Nanobody substitutions against a response regulator receiver protein

The target is a response regulator receiver protein from Noviherbaspirillum denitrificans.

Target sequence: MARILIVEDNPANMKLAALVLSSAGHAVIQASTAREGIALALSERPELVLMDMQLPDMDGMEATRILKAAPETSGIPVIAVTASAMKGDKERVLEVCDHYIEKPISYKSLIAEIANITR

Starting nanobody, numbered sequentially along the chain: QVQLVETGGGLVQAGGSLRLSCAASGRTFGIGRMAWFRQAPGTEREFVALIFRSGEAYYADSVKGRFVISRDNDKNMAYLQMNSLKSEDTAIYYCGAVRLGGTVGLEYGGGFDYWGQGTQVTVSS

The predicted pose of the binder on its target:
């Protein structure tokens, strides 16, 4: 069991992700914007952040950098979720994230990945 | 406190293969990404390959298609299978690791929390 912050702006994607992870025994914290996600990471201190790279208010990679710059959140592992393997963001992910998932998400694989990170 | 120890280096003819191992001991449960870097005499330490705890791997262009990084989290091991070796692969190979949540710089290996002492790979023509 881990306390997981999901940052996802699509309500259907959030509902499915939250249901799947809570059914797997995790405590889920939900954020629908990058700014909300940053605030909740600070106040709730999750053990893991699942960060959608495409968010309405800012790039999820920028949100990740903000988390890594603050001492309170800099040590929290981040899994990056992206719509495509487009372009050169992979080097940036390698430097600041603990994993990278391309959509569409396989939820069996996600549960296994979270177990690998939180073990 | 984590200690990394590399093994498997040696002398090999061009076109040959070697498999390097990196054994982690100590408080290993918090190790995240692991990586191999190499350094030839008179050069900067250079990125070779990185592997996420999940097993997903990334490679420098110079080794892509010839080298395979892997890991066994239960045994606290990382491996580098080196195939089709060339003389320019001659270097000391270092295993590095960063704790979960850490930030690294791939160009020079900044931010890695732990390093091994290195193992020599020599490729003769």
């Amino acid at each position: 069991m881990a306390r997981i912050l999901i940052v996802e702006d699509n309500p259907a994607n959030m509902k499915l992700a939250a249901l799947v992870l809570s059914s797997a025994g995790h405590a889920v914290i939900q954020a629908s914007t990058a700014r909300e996600g940053i605030a909740l990471a600070l106040s709730e201190r999750p053990e893991l952040v699942l960060m959608d790279m495409q968010l309405p208010d800012m790039d999820g990679m920028e949100a990740t950098r903000i988390l890594k710059a603050a001492p309170e959140t800099s040590g929290i592992p981040v899994i990056a979720v992206t719509a495509s393997a487009m372009k050169g963001d992979k080097e940036r992910v390698l430097e600041v994230c603990d994993h990278y998932i391309e959509k569409p998400i396989s939820y069996k694989s996600l549960i296994a990945e979270i177990a690998n990170i939180t073990r | 406190q984590v200690q990394l120890v590399e093994t498997g280096g040696g002398l090999v003819q061009a076109g040959g293969s070697l498999r390097l191992s990196c054994a982690a001991s100590g408080r290993t449960f918090g190790i995240g990404r692991m990586a191999w870097f190499r350094q030839a005499p008179g050069t900067e330490r250079e990125f070779v390959a990185l592997i996420f705890r999940s097993g997903e791997a990334y490679y420098a262009d110079s080794v892509k298609g010839r080298f395979v990084i892997s890991r066994d989290n239960d045994k606290n091991m990382a491996y580098l299978q080196m195939n089709s070796l060339k003389s320019e692969d001659t270097a000391i190979y270092y295993c590095g690791a960063v704790r979960l949540g850490g930030t690294v710089g791939l160009e020079y290996g900044g931010g890695f929390d732990y390093w091994g002492q290195g193992t020599q790979v020599t490729v003769s023509s």

All structures and outcomes here are model predictions, untested by experiment.

The first trial is V104N, in CDR3, and computed binding goes down sharply. The binder's Val104 packs against Glu95 in a target helix, and their backbones share a hydrogen bond. With asparagine, the model cannot place the nanobody reliably. Valine's compact, branched shape may help keep that bond aligned.

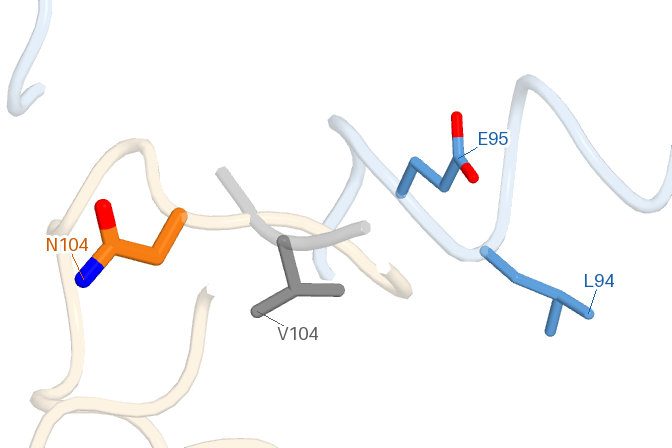
V104N overlaid on the earlier pose near target Leu94 and Glu95, with the old side chain gray, the new one orange and target residues blue. These views use one predicted model apiece and draw its polar contacts as dashes; the description keeps to bonds found in a majority of the models.

L100N, also in CDR3, ranks far worse than the starting design. The binder's Leu100 rests on the target's Asp98 and Ile117, while the variant has no dependable pose. A polar amide is probably a poor partner for the hydrocarbon side chain of Ile117.

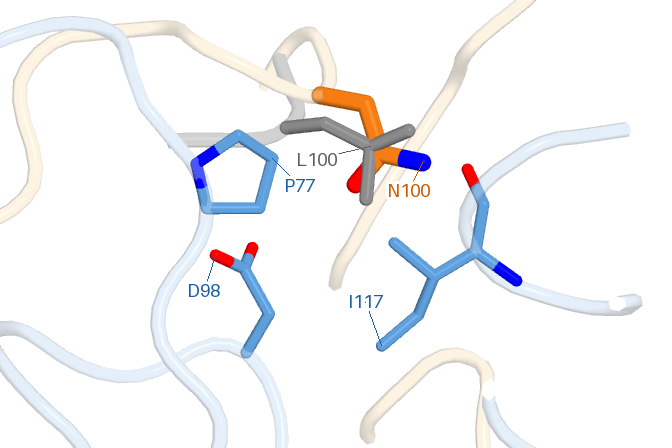
L100N overlaid on the earlier pose, with target Pro77, Asp98 and Ile117.

With L106F, computed binding drops steeply. Leu106 in CDR3 packs on the target's Leu94 and Glu95, and its backbone hydrogen-bonds to Glu95. Phenylalanine keeps the hydrophobic character, yet the pose becomes uncertain, suggesting that its rigid ring fits badly against this helix.

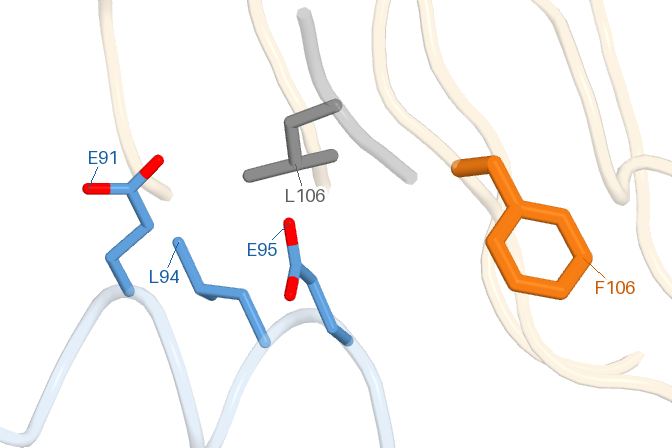
L106F overlaid on the earlier pose, with target Glu91, Leu94 and Glu95.

L100I ranks better and becomes the best design so far. Where leucine met the target's Asp98 and Ile117, isoleucine meets Pro77 and Ile117. Moving the branch closer to the backbone seems to give this side chain more fully nonpolar surroundings, consistent with the result for asparagine. Elsewhere, the binder's Ser54 gains packing on target Glu113.

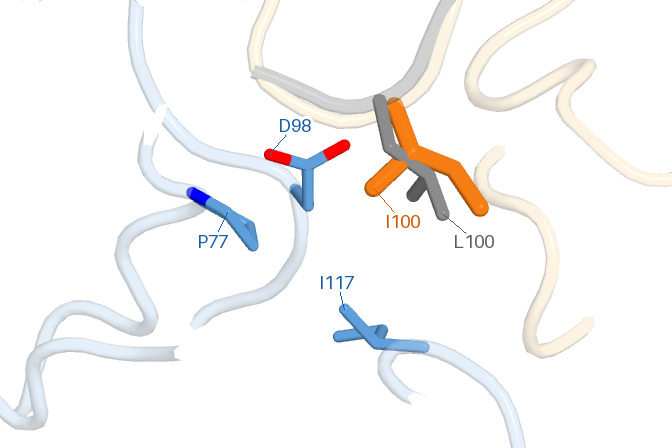
L100I with target Pro77, Asp98 and Ile117.

On this new background, L106N sends computed binding far down. No reliable pose replaces the binder leucine's contacts with target Leu94 and Glu95. Asparagine is shorter and polar, and taken with phenylalanine it suggests that the site needs both leucine's shape and its nonpolar surface.

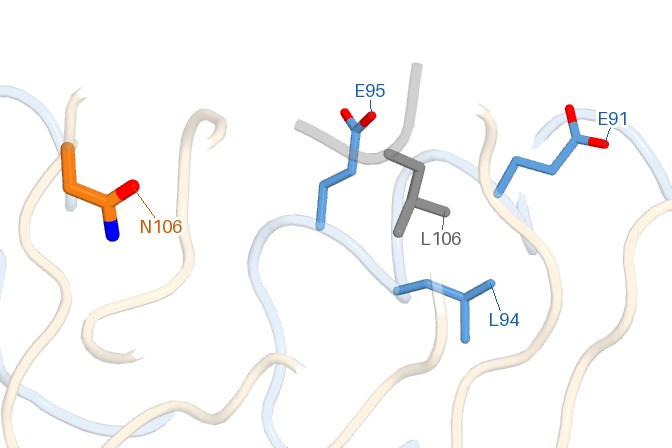
L106N overlaid on the earlier pose, with target Glu91, Leu94 and Glu95.

G101P ranks much worse than the best design so far. The backbone of Gly101 in CDR3 hydrogen-bonds to the target's Lys68 and Asp98, and the variant cannot be placed with confidence. Proline lacks a backbone amide hydrogen and restricts how the loop bends, either of which could disrupt those bonds.

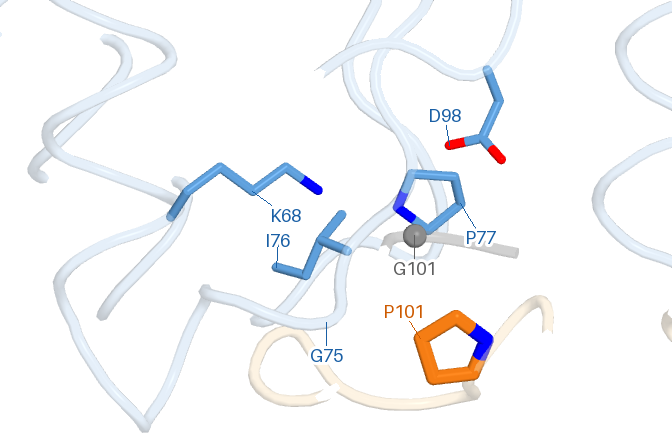
G101P overlaid on the earlier pose, with target Lys68, Gly75, Ile76, Pro77 and Asp98.

Computed binding also falls a long way with S54G, in CDR2. The binder's Ser54, hydrogen-bonded to target His99 in the starting design, now lies against Glu113. Glycine removes the side chain and leaves the pose unresolved. The cost may come from lost contact or from a more flexible loop.

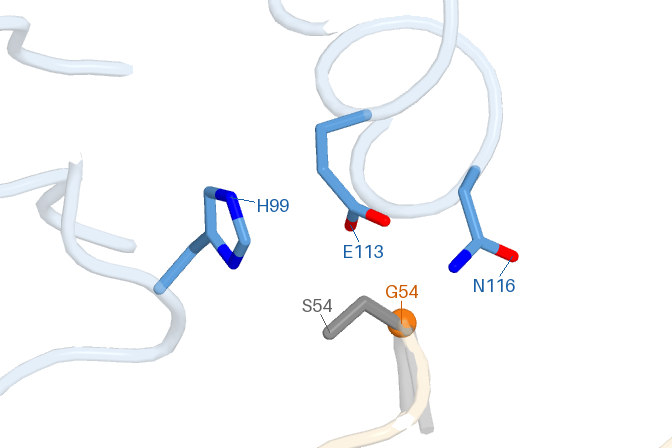
S54G overlaid on the earlier pose, with target His99, Glu113 and Asn116.

T103G ranks far worse. Thr103 in CDR3 only grazes the target's Lys68, Glu95 and Val96, yet glycine here yields no trustworthy pose. Such light contacts do not explain so large an effect.

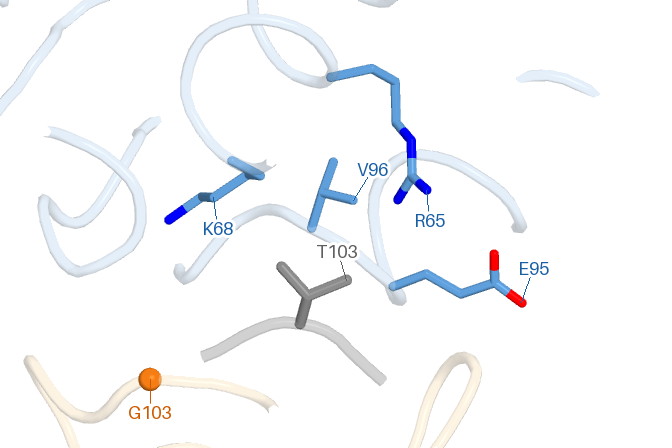
T103G overlaid on the earlier pose, with target Arg65, Lys68, Glu95 and Val96.

L106F is tried again, now alongside L100I, and computed binding goes down heavily. The binder's Leu106 still packs on target Leu94 and Glu95, and the ring again leaves the placement uncertain. The apparent mismatch holds on both backgrounds.

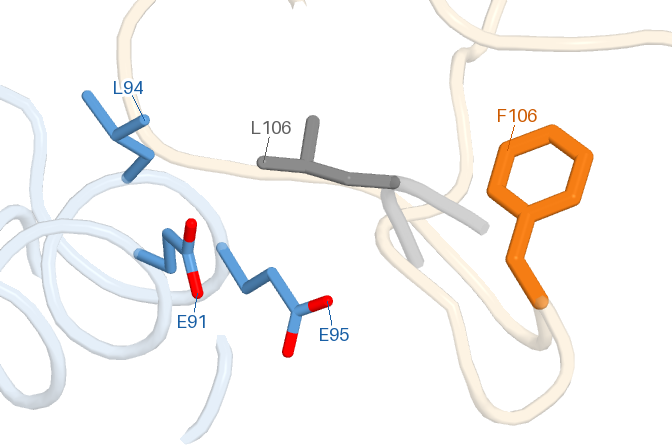
L106F overlaid on the pose of the L100I design, with target Glu91, Leu94 and Glu95.

Y58L, in CDR2, ranks well below the best design so far. The binder's Tyr58 packs on the target's Lys90, Leu94 and Tyr100, and hydrogen-bonds to that tyrosine. The leucine variant has no convincing pose, plausibly because it offers neither the broad ring nor the hydroxyl.

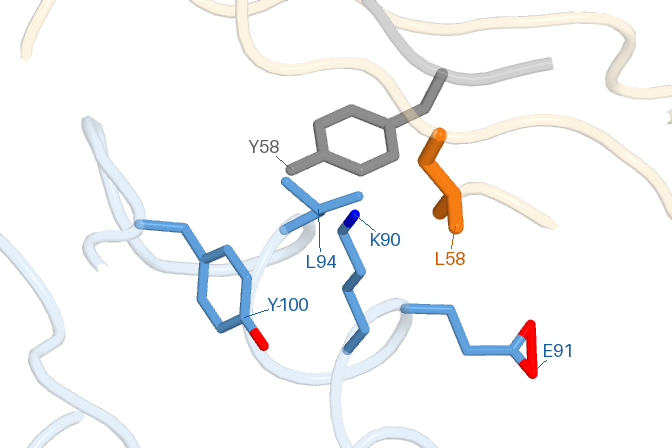
Y58L with target Lys90, Glu91, Leu94 and Tyr100.

G105D leaves computed binding about unchanged and is not carried forward. Gly105 in CDR3 just brushes the target's Glu95. Aspartate puts a negative charge near that glutamate, and the binder's Ser54 loses its packing on target Glu113. Neither shows a clear net cost, perhaps because both lie at the edge of the interface.

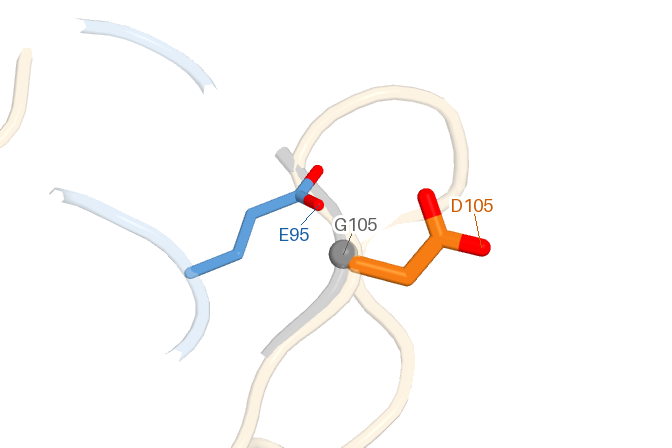
G105D with target Glu95.

With F52H, the design ranks far worse. Phe52 in CDR2 covers the target's Leu94, Asp98, His99 and Tyr100, whereas histidine gives no secure placement. Both have flat rings, so histidine's polarity is the likelier problem, especially against Leu94.

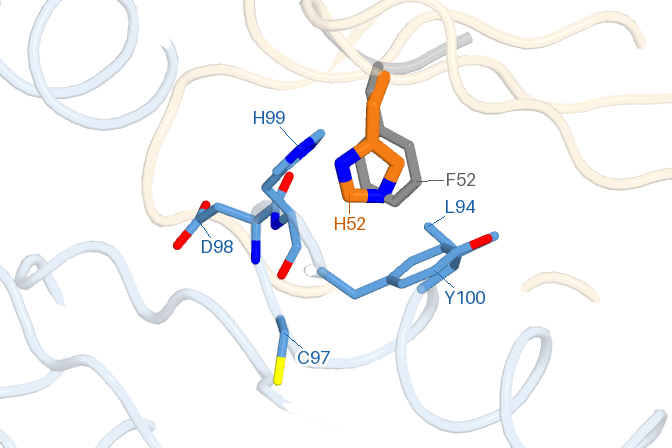
F52H with target Leu94, Cys97, Asp98, His99 and Tyr100.

V104L takes computed binding sharply down. The pose is again uncertain without the binder valine's packing and backbone bond to target Glu95. Since leucine is nonpolar, hydrophobicity alone appears insufficient. Both leucine and asparagine lack valine's branch next to the backbone, which may shape the loop.

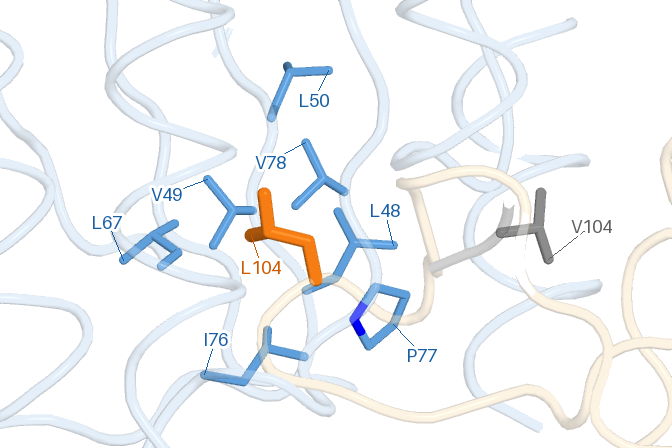
V104L overlaid on the earlier pose, with target Leu48, Val49, Leu50, Leu67, Ile76, Pro77 and Val78.

T103L ranks much worse. The binder threonine's faint contacts with target Lys68, Glu95 and Val96 give way to an unreliable pose. With a larger residue faring as poorly as glycine, threonine may be supporting the conformation of CDR3, though the contacts cannot confirm this.

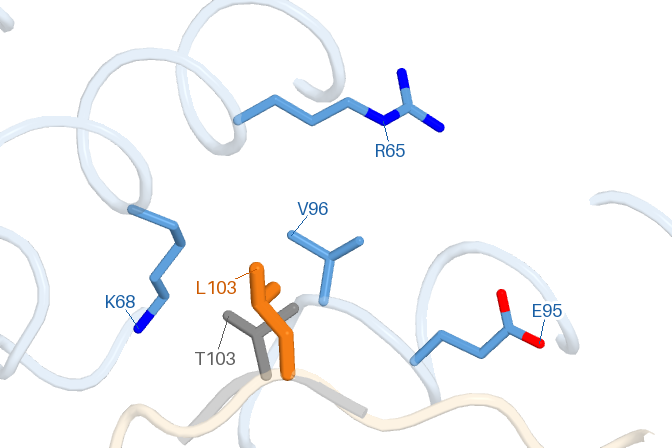
T103L with target Arg65, Lys68, Glu95 and Val96.

Computed binding goes up with R53L, which joins L100I in the best design so far. Arg53 in CDR2 packs on the target's Asn116 and hydrogen-bonds to it, including to its backbone. Leucine keeps only the packing. Those bonds may have contributed little, given the cost of immobilizing a long, charged side chain and drawing it out of water.

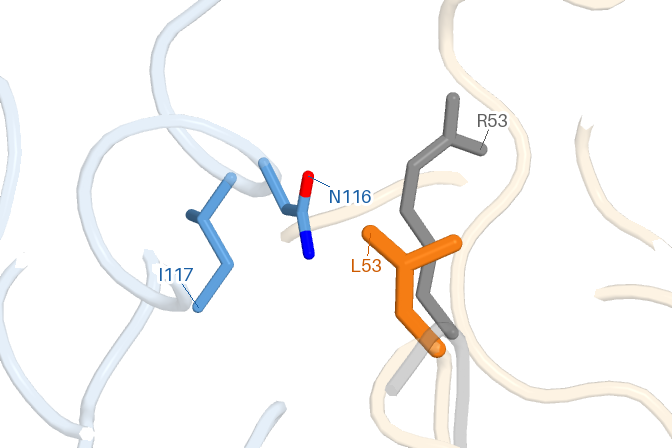
R53L with target Asn116 and Ile117.

F52L ranks better still and is carried forward. Leucine retains phenylalanine's packing on the target's Leu94, His99 and Tyr100 but gives up Asp98. The binder's Leu50 now reaches Leu94, while its Leu106 shifts from Leu94 to Glu91 and keeps Glu95. A smaller nonpolar side chain seems to let its neighbors settle differently. Together with the histidine result, this suggests that hydrophobicity matters more here than an aromatic ring.

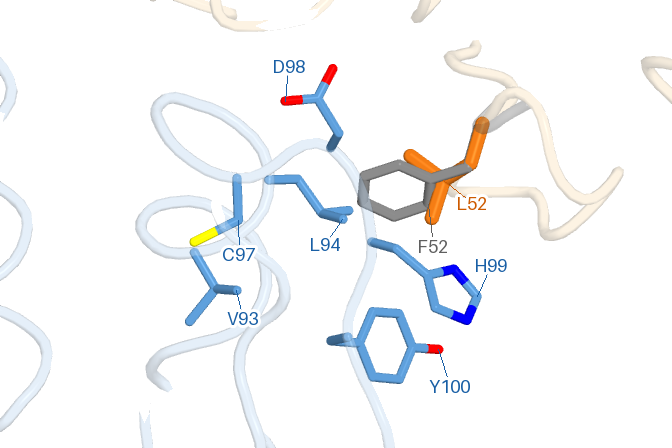
F52L with target Val93, Leu94, Cys97, Asp98, His99 and Tyr100.

R99G brings computed binding far down. Arg99 in CDR3 makes only glancing contact with the target's Asp98, but the glycine variant cannot be placed reliably. That contact does not account for the result, and a loss of loop support or positive charge is only a possibility.

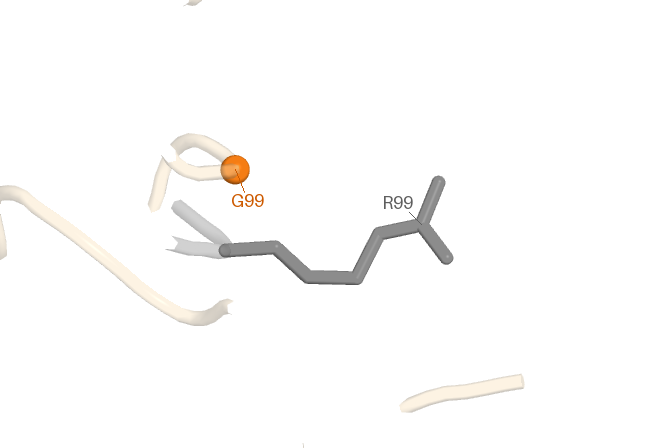
R99G, with no target residue close enough to be drawn.

The best design overall carries L100I, R53L and F52L. It ranks far better than the start, and its interface is predicted with confidence.

Final sequence: QVQLVETGGGLVQAGGSLRLSCAASGRTFGIGRMAWFRQAPGTEREFVALILLSGEAYYADSVKGRFVISRDNDKNMAYLQMNSLKSEDTAIYYCGAVRIGGTVGLEYGGGFDYWGQGTQVTVSS

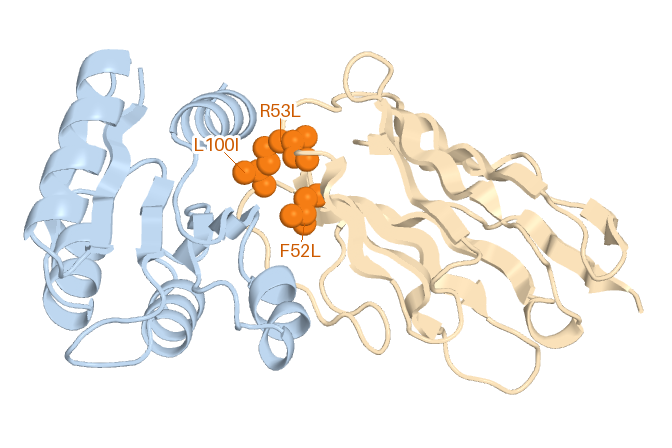
The final complex, with the target pale blue, the binder pale orange and the side chains that differ from the start as orange spheres.

The predictions favor a binder that combines nonpolar packing around the target's Leu94 with hydrogen bonds along the stretch from Leu94 to Asp98. The binder's Arg33 in CDR1 bonds to the backbones of target Leu94, Glu95 and Cys97 and forms a salt bridge with Asp98. Its Glu56 pairs with target Lys90 and hydrogen-bonds to Tyr100. Neither binder residue was varied, so their importance is inferred from contacts alone.

In CDR2, the predictions favor leucine at 52, packing on target Leu94 alongside the binder's Leu50, and leucine at 53 against target Asn116. They also favor keeping serine at 54 and tyrosine at 58. In CDR3, they favor isoleucine at 100 against target Pro77 and Ile117, glycine at 101 for backbone bonds to Lys68 and Asp98, and valine at 104 and leucine at 106 against Glu95.

The changes to avoid, by these predictions, are polar side chains at binder positions 52, 100, 104 and 106, bulkier ones at 104 and 106, and proline at 101. Light contact is no assurance that a position is free to change: binder position 105 tolerates aspartate, but Arg99 and Thr103 are best left in place.